# Serial mutations in a nanobody against bacterial ribosomal protein bL21

The target is the large ribosomal subunit protein bL21 from Acidobacteriota.

Target sequence: MSYAVISAGGKQHKVAVGDQIRVEKMEAGVGDKVTFDQVLALQTDGGLQVGRPVLKGARVVGRVVAQDKAKKVLIFKKKRRKQYRRTRGHRQPFTAVVVEEIHAG

Starting nanobody sequence: QVQLVESGGSLVQPGGSLRLSCAASGRTSSLLGMGWFRQAPGKEREFVAAISFILGTINYADSAKGRFTLSRDNTKNTVYLQMNSLKPDDTAVYYCAASLFVSRYSKTLRPDYWGQGTQVTVSS

Modelled complex:
Amino acid sequence: MSYAVISAGGKQHKVAVGDQIRVEKMEAGVGDKVTFDQVLALQTDGGLQVGRPVLKGARVVGRVVAQDKAKKVLIFKKKRRKQYRRTRGHRQPFTAVVVEEIHAG
Amino acid sequence: QVQLVESGGSLVQPGGSLRLSCAASGRTSSLLGMGWFRQAPGKEREFVAAISFILGTINYADSAKGRFTLSRDNTKNTVYLQMNSLKPDDTAVYYCAASLFVSRYSKTLRPDYWGQGTQVTVSS
């Protein structure tokens, strides 16, 4: 399976055309095209191409399909007594993107 | 950065067969697809067939379906076009093309590199 590795929001994502990925929230509307120009690697049937640190001119273009938040992680346990403390869950904002195009550079 | 060299073009009779080769050299690891276009005298260059190295799919123009077969030798960075049941309308210069681009919606190739062309003539 051929793929690209991109850096978005400080995290690496292994992507193929047609994949839906979740990246750190981006300022874009649902339906908008977004471009990821930090391409770290391209794997094809012909071999692996690795950037130093990025593949110059390479980019991945996606389309925003949602702006949402990750599932809540609940770490609070109820304590007995008259004082009650609750740890709020955190839901990390993200942008869901479908990968539409890969440009090798 | 990438050079494409076609070979195999010749004169053949209608109904005959011919196999074209295209060898890629240079920075070939960046290629995301390869394929063939053709240009008949007095006509615009038209898509014939292509393979996506990311998607693994092969797409053919309607004029080529059922008669032409595209194949690839990954170890030699070479693509082949086997052309069977050739017709006079297939007479053209056949160009190898290579692309640095892939799209989920494209059924053709967006060439970034072209070869020099190889002449195919189908004549009775």
């Amino acid at each position: 399976m051929s793929y690209a590795v991109i850096s978005a929001g400080g995290k690496q994502h292994k992507v193929a055309v047609g994949d839906q990925i979740r990246v750190e929230k981006m300022e874009a509307g649902v339906g908008d095209k977004v471009t990821f120009d930090q391409v770290l690697a391209l794997q094809t049937d012909g071999g692996l191409q690795v950037g130093r640190p990025v593949l110059k001119g390479a980019r991945v273009v996606g389309r925003v399909v949602a702006q949402d938040k990750a599932k809540k992680v609940l770490i609070f346990k109820k304590k007995r007594r008259k004082q009650y403390r609750r740890t709020r869950g955190h839901r990390q904002p993200f942008t869901a993107v479908v990968v539409e195009e890969i440009h090798a550079g | 950065q990438v050079q494409l060299v076609e070979s195999g073009g010749s004169l053949v009779q209608p109904g005959g067969s011919l196999r074209l080769s295209c060898a890629a050299s240079g920075r070939t690891s960046s290629l995301l697809g390869m394929g063939w276009f053709r240009q008949a005298p007095g006509k615009e260059r038209e898509f014939v067939a292509a393979i996506s190295f990311i998607l693994g799919t092969i797409n053919y123009a309607d004029s080529a379906k059922g008669r032409f077969t595209l194949s690839r030798d990954n170890t030699k960075n070479t693509v082949y076009l086997q052309m069977n049941s050739l017709k006079p309308d297939d007479t053209a210069v056949y160009y190898c093309a290579a692309s640095l681009f892939v799209s989920r919606y494209s059924k053709t190739l967006r060439p970034d590199y072209w070869g020099q062309g190889t002449q195919v003539t189908v004549s009775s």

All structures and effects described here were computed from modelled interfaces; none was measured by experiment. Residues are numbered sequentially along each chain.

## Step 1: positions 53, 54 and 101

The mutations are F to Y at position 53 and I to P at position 54, both in CDR2, and F to Y at position 101 in CDR3. Together they are predicted to improve binding, and the triple mutant becomes the parent sequence. Binder F53 made a backbone H-bond to target S2, whereas Y53 has only light contact with S2 and D45. P54 still rests against S2, as I54 did, and Y101 keeps the packing of F101 against target E101 and H103. These contacts do not explain the gain, and the three mutations cannot be credited separately.

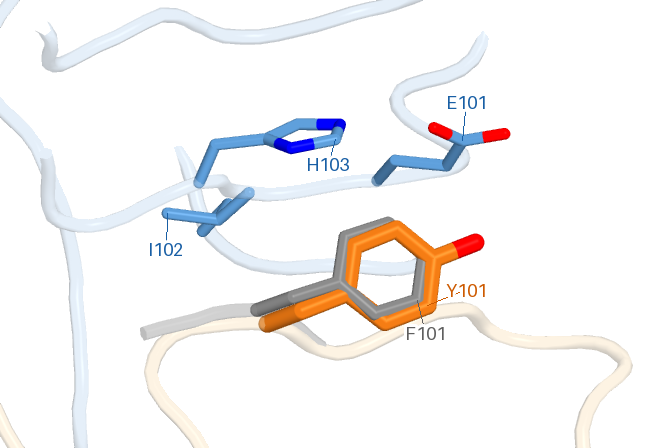
F to Y at position 101, near target E101, I102 and H103, with the old side chain in gray, the new one in orange and the target's residues in blue. Throughout, dashed lines are the polar contacts of just the one model drawn; the text counts only contacts that most of the models share.

## Step 2: positions 101 and 103

Two CDR3 mutations are combined: Y to H at position 101 and S to H at position 103. The double mutant ranks worse than the parent sequence, which is retained. Binder Y101 lay against target E101 and H103; H101 keeps only the H103 contact. Binder H103 gains an H-bond and packing with target E101, where S103 made only passing contacts. Elsewhere, L32 and V102 lose their packing on target I102, and L55 loses V17, while S29 and Y53 gain contacts around G46, S2 and D45. The likely reason is that the new polar contacts do not repay the lost hydrophobic ones.

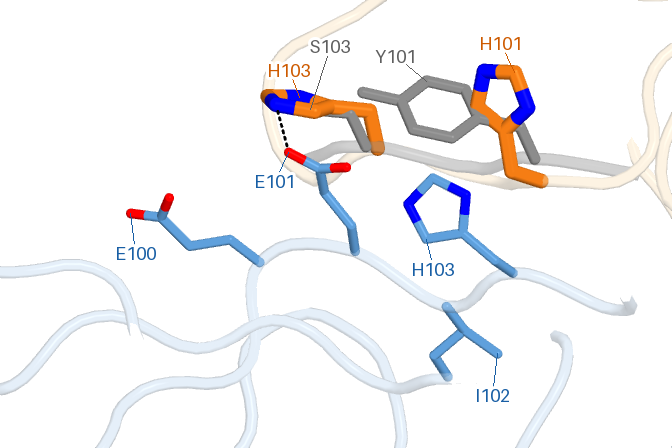
Y to H at position 101 and S to H at position 103, with target E100, E101, I102 and H103.

## Step 3: positions 29, 53 and 110

This step joins S to V at position 29 in CDR1, Y to L at position 53 in CDR2 and R to S at position 110 in CDR3. The set is predicted to destabilize the complex strongly, so the parent sequence stands. In the parent, S29 makes a backbone H-bond to target T44 and a side-chain H-bond to Q49. Y53 lightly meets S2 and D45, and R110 grazes H103. The mutant's placement is too uncertain for its new contacts to be read. Valine cannot replace the side-chain H-bond of S29, which may contribute, but the three mutations are not separated.

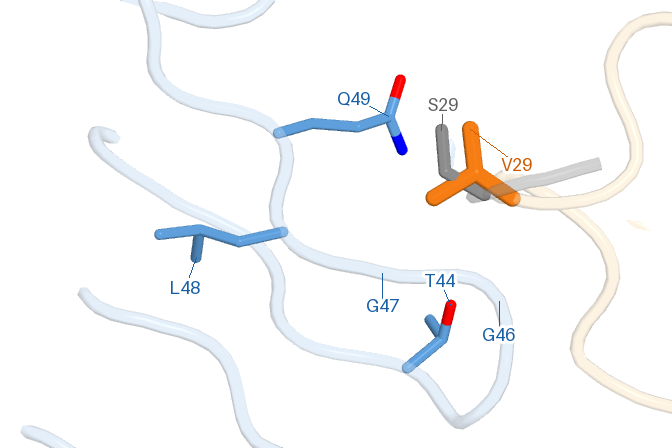
S to V at position 29, with target T44, G46, G47, L48 and Q49.

## Step 4: positions 31 and 101

The mutations are L to S at position 31 in CDR1 and Y to R at position 101 in CDR3. Predicted affinity falls sharply, and the parent sequence is unchanged. L31 has only a slight contact with target T44, while Y101 packs against E101 and H103. No reliable arrangement emerges for the mutant. Arginine brings a positive charge towards the acidic E101 but gives up the aromatic ring, and that loss may matter more. The pairing leaves some doubt about which mutation does the harm.

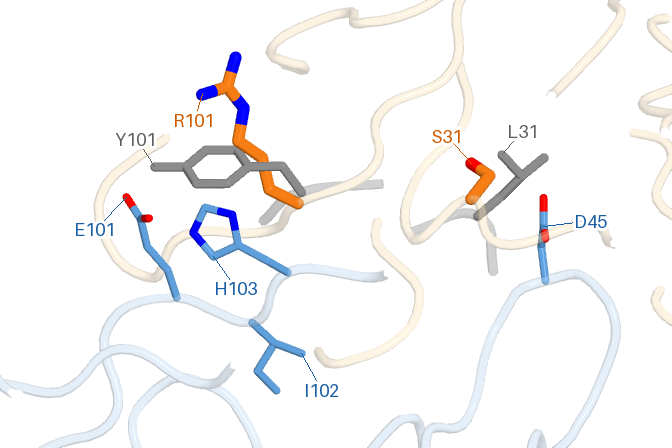
L to S at position 31 and Y to R at position 101, with target D45, E101, I102 and H103.

## Step 5: position 102

A single CDR3 mutation, V to F at position 102, is predicted to stabilize the complex, and it is carried into the parent sequence. V102 packed against target V17 and I102 and shared a backbone-to-backbone H-bond with I102. F102 keeps that H-bond and the V17 packing but no longer packs on I102. Y53 now packs against D45, while L55 loses V17. Since nothing else was mutated, the gain belongs to this substitution. The contact list is no longer than before, so the benefit may come from the larger hydrophobic surface that phenylalanine offers to V17.

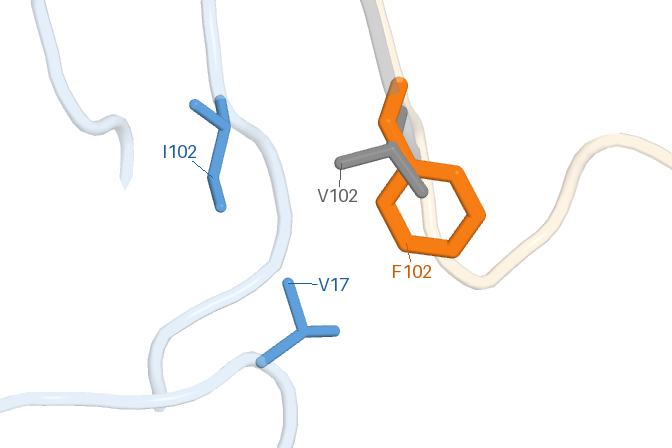
V to F at position 102, with target V17 and I102.

## Step 6: positions 54 and 105

P to E at position 54 in CDR2 is paired with Y to N at position 105 in CDR3. The modelled interface deteriorates severely, and the parent sequence stays in place. P54 sits against target S2, and Y105 both H-bonds to and packs on E100. The mutant has no dependable pose from which to read replacement contacts. Asparagine is smaller and has no aromatic ring to cover E100, which may be part of the cause. The glutamate at position 54 could be equally responsible.

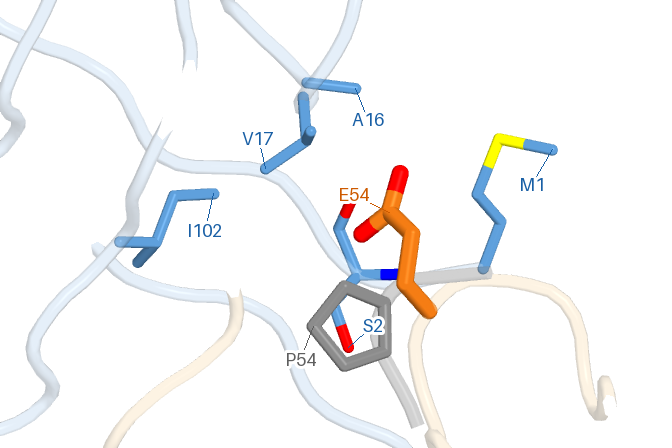
P to E at position 54, with target M1, S2, A16, V17 and I102.

## Step 7: position 104

Here R to P at position 104, in CDR3, is the only mutation. It is predicted to impair binding greatly, and the parent sequence is kept. R104 packs against target V17 and E100 and shares a backbone-to-backbone H-bond with E100. With proline, the model no longer settles on a trustworthy arrangement. The loss is attributable to this one mutation, and a plausible reason is that proline removes the positive charge beside the acidic E100.

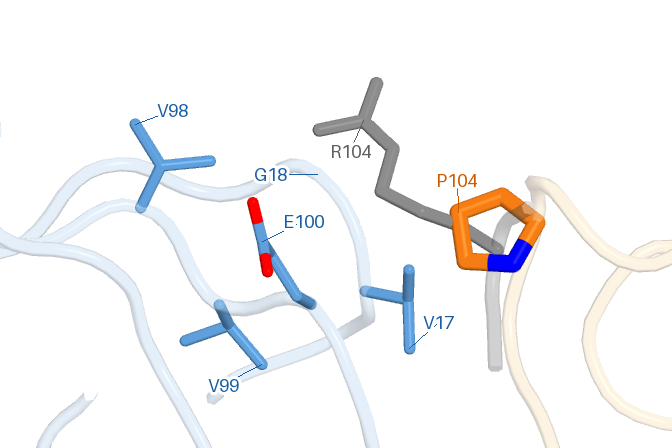
R to P at position 104, with target V17, G18, V98, V99 and E100.

## Step 8: positions 31, 54 and 102

Three mutations are made at once: L to I at position 31 in CDR1, P to I at position 54 in CDR2 and F to V at position 102 in CDR3. The combination ranks far worse, leaving the parent sequence as it was. I31 touches target T44 as lightly as L31 did, and I54 adds V17 to the S2 contact of P54. V102 keeps the backbone H-bond with I102 and packs on that residue, but loses V17. S30 gains an H-bond to Q49, while Y53 loses D45, L100 loses A104 and Y101 loses its H-bond to E101. The smaller side chain at position 102 may contribute, though the contacts do not fully account for so large a drop.

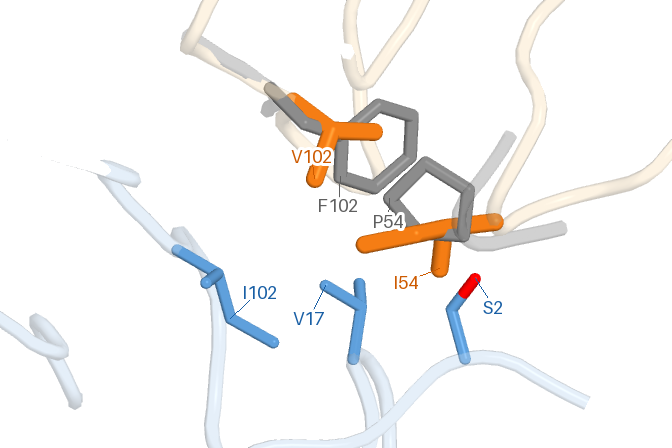
P to I at position 54 and F to V at position 102, with target S2, V17 and I102.

## Step 9: positions 53 and 54

Two neighbouring CDR2 mutations, Y to N at position 53 and P to F at position 54, leave predicted affinity essentially unchanged. The parent sequence is not replaced. Y53 made a backbone H-bond to target S2 and packed on D45; N53 instead shares a backbone-to-backbone H-bond with D45. F54 reaches much further than P54, which met only S2: it packs on S2, Y3, V17, L42 and I102 and makes a backbone H-bond to S2. S29 exchanges its backbone H-bond to T44 for one to Q49 and loses packing on G47. The hydrophobic gain at position 54 may be offset by the loss of the tyrosine ring at position 53.

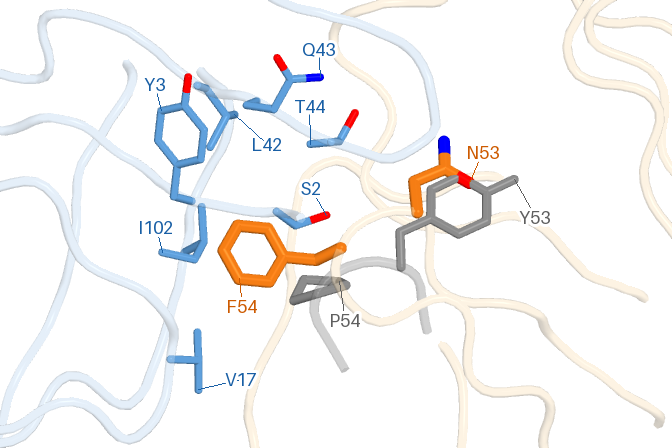
Y to N at position 53 and P to F at position 54, with target S2, Y3, V17, L42, Q43, T44 and I102.

## Step 10: positions 28 and 102

T to P at position 28 in CDR1 is combined with F to L at position 102 in CDR3. The pair is predicted to destabilize the complex by a wide margin, and the parent sequence remains. T28 only brushes target G46, whereas F102 packs on V17 and holds a backbone-to-backbone H-bond with I102. The mutant's contacts cannot be assigned with confidence. Leucine is hydrophobic but smaller than phenylalanine and not aromatic, which may weaken the V17 contact. The proline could also be to blame.

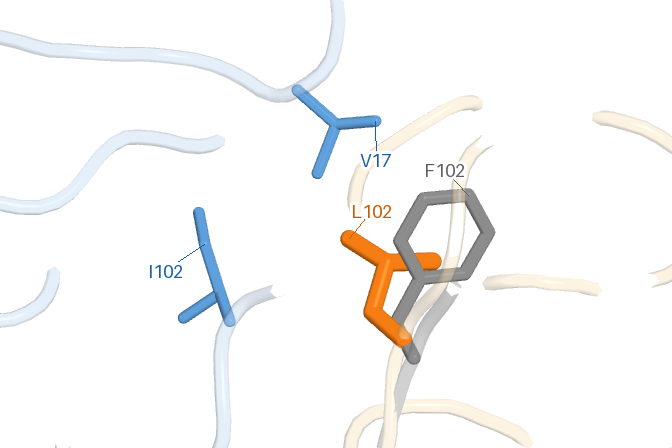
F to L at position 102, with target V17 and I102.

## Step 11: positions 29 and 101

The mutations are S to A at position 29 in CDR1 and Y to K at position 101 in CDR3. Binding is predicted to suffer badly, so the parent sequence is retained. S29 makes a backbone H-bond to target T44 and packs on G47; Y101 H-bonds to E101 and packs on E101 and H103. The modelled pose of the mutant is too unsure to show what replaces them. As with arginine at position 101, a positive charge near E101 does not seem to make up for the missing aromatic ring, although the alanine may also play a part.

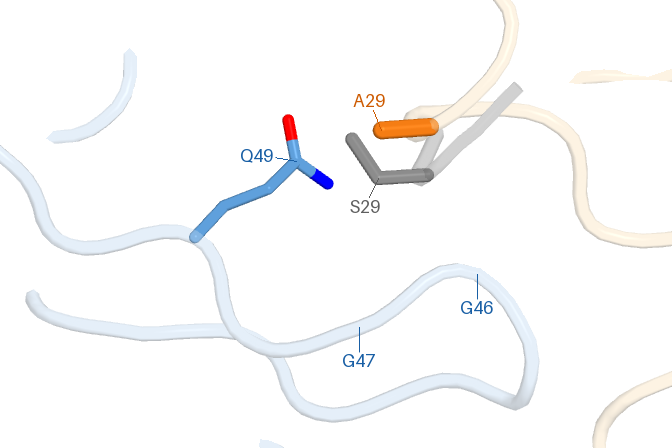
S to A at position 29, with target G46, G47 and Q49.

## Step 12: positions 29 and 54

S to A at position 29 in CDR1 is now paired with P to I at position 54 in CDR2. The modelled interface improves by a large margin, and the double mutant becomes the parent sequence. A29 has only light contacts with target T44, G46, G47 and Q49, in place of the backbone H-bond to T44 and packing on G47. I54 trades the S2 packing of P54 for a backbone H-bond to S2 and packing on V17 and T44. Y53 gains a backbone-to-backbone H-bond with D45 and packing on G46, while R72, in the framework, swaps its salt bridge with D45 for an H-bond to that residue's backbone. Isoleucine's larger hydrophobic side chain is a likely contributor, but the pair is not separated.

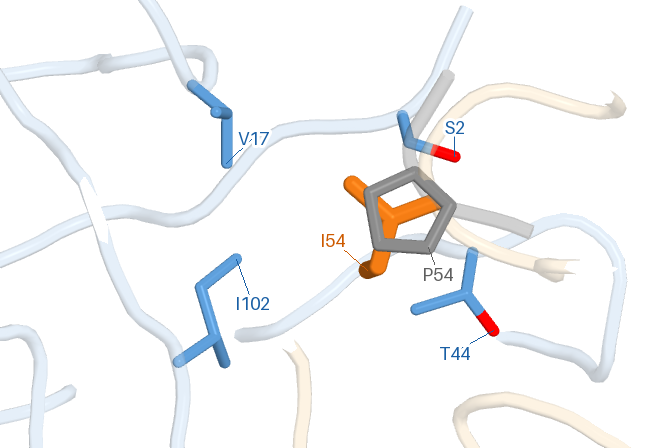
P to I at position 54, with target S2, V17, T44 and I102.

## Step 13: position 101

Y to D at position 101, in CDR3, is tested alone. The mutant ranks far worse, and the parent sequence is unchanged. Y101 H-bonds to target E101 and packs on both E101 and H103. D101 H-bonds to and packs on H103 but loses E101 entirely. Repulsion between the new negative charge and the acidic E101 is the probable reason.

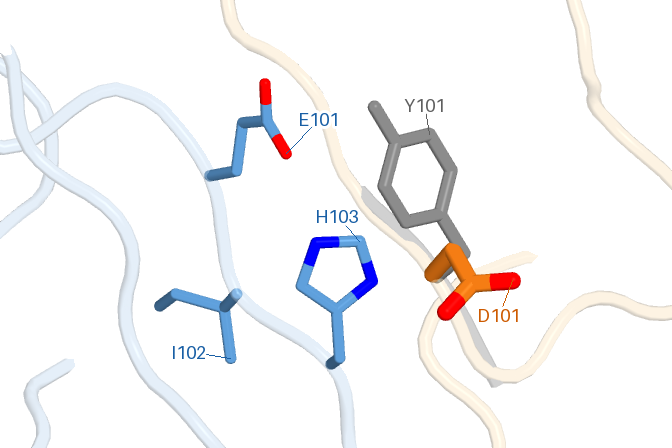
Y to D at position 101, with target E101, I102 and H103.

## Step 14: position 32

The single mutation is L to T at position 32, in CDR1. It is predicted to weaken binding, and the parent sequence is kept. L32 packs against target I102 and A104, while T32 retains only a faint contact with A104. Threonine is smaller and more polar, so it probably fits this hydrophobic patch less well.

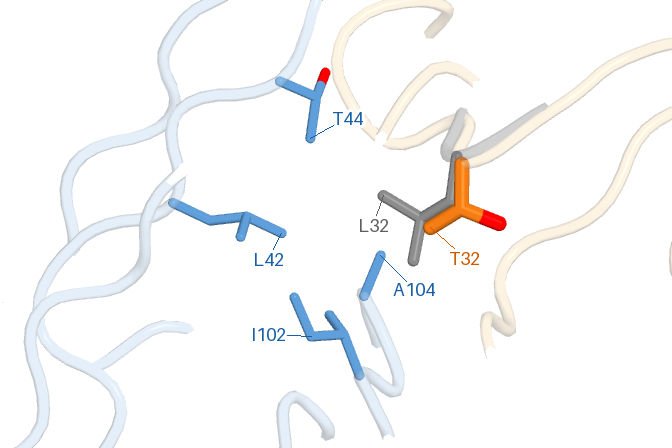
L to T at position 32, with target L42, T44, I102 and A104.

## Step 15: positions 30, 101 and 105

This step combines S to T at position 30 in CDR1 with Y to N at position 101 and Y to R at position 105, both in CDR3. Predicted affinity falls, and the parent sequence holds. T30 keeps the slight contacts of S30 with target Q49 and A104. N101 packs on H103 but loses E101. R105 replaces the H-bond and packing of Y105 on E100 with a salt bridge, but sits close to the like-charged target R63. R104 gains packing on G18 and a salt bridge with E100, while L100 loses A104. The new salt bridges evidently do not compensate in the prediction, perhaps because two aromatic rings are gone.

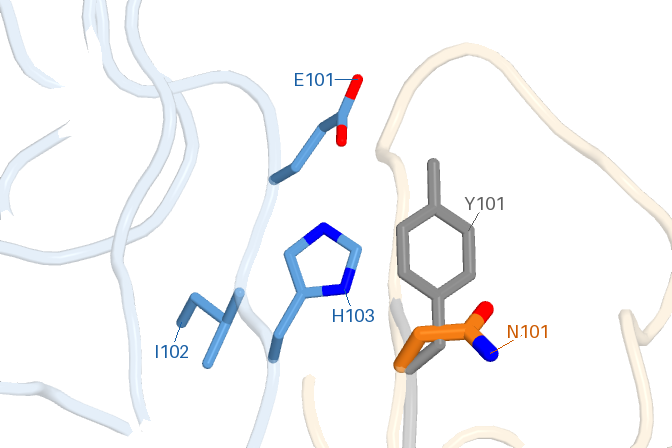
Y to N at position 101, with target E101, I102 and H103.

## Step 16: positions 52 and 104

S to L at position 52 in CDR2 is joined by R to Q at position 104 in CDR3. The pair is predicted to impair binding severely, and the parent sequence stays. S52 has a marginal contact with target D45, and L52 has no stable one. Q104 reproduces the listed contacts of R104: packing on V17 and E100, and the backbone-to-backbone H-bond with E100. The contacts therefore do not explain the size of the loss; the missing positive charge near E100 may contribute.

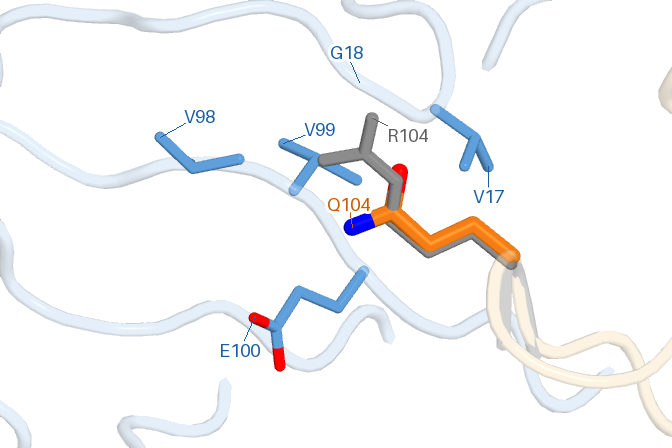
R to Q at position 104, with target V17, G18, V98, V99 and E100.

## The resulting design

The best-ranked design is the parent sequence established in step 12. It is predicted to bind far better than the starting nanobody, from which it differs by S to A at position 29, F to Y at positions 53 and 101, and V to F at position 102. Position 54 has returned to its original isoleucine.

Final nanobody sequence: QVQLVESGGSLVQPGGSLRLSCAASGRTASLLGMGWFRQAPGKEREFVAAISYILGTINYADSAKGRFTLSRDNTKNTVYLQMNSLKPDDTAVYYCAASLYFSRYSKTLRPDYWGQGTQVTVSS

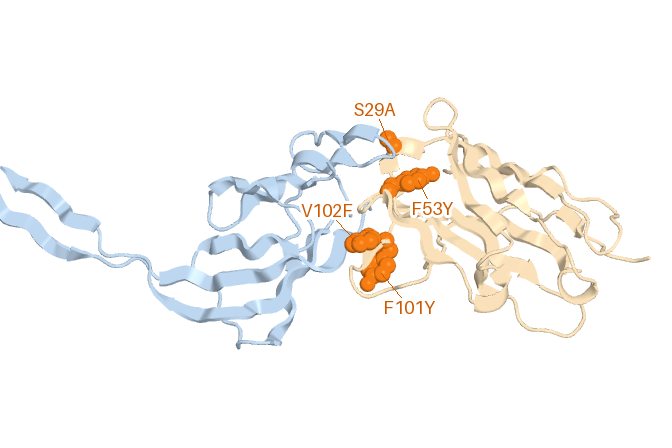
The whole final complex, with the target in pale blue, the binder in pale orange and the side chains that differ from the start as orange spheres.

## What this target wants from a binder

The predictions favor a CDR3 that runs along target residues E100 to A104, supported by CDR1 and CDR2. At position 101, they favor tyrosine, which meets target E101 and H103. Aspartate fails there on its own, and histidine, arginine, lysine and asparagine all appear in weaker combinations. Position 102 favors a large aromatic side chain against V17: phenylalanine beats valine in a direct comparison, and leucine fares badly alongside another mutation.

Position 104 favors arginine near E100. Proline is harmful by itself, while the case against glutamine is less certain because it came with a second mutation. Tyrosine at position 105 also suits E100; asparagine and arginine were tried only in weaker combinations.

In CDR1, leucine at position 32 suits the hydrophobic patch of I102 and A104, and threonine is a poorer match. Alanine at position 29 is compatible with the best design, but its own effect is unknown. In CDR2, isoleucine at position 54 reaches V17 and T44 in the best design, though it also appears in a failed combination. Tyrosine at position 53 contacts S2, D45 and G46, but no mutation there was tested alone.

The clearest things to avoid are a negative charge at position 101, proline at position 104 and a small polar side chain at position 32. An added charge or salt bridge should not be assumed to repay the loss of a well-placed aromatic ring.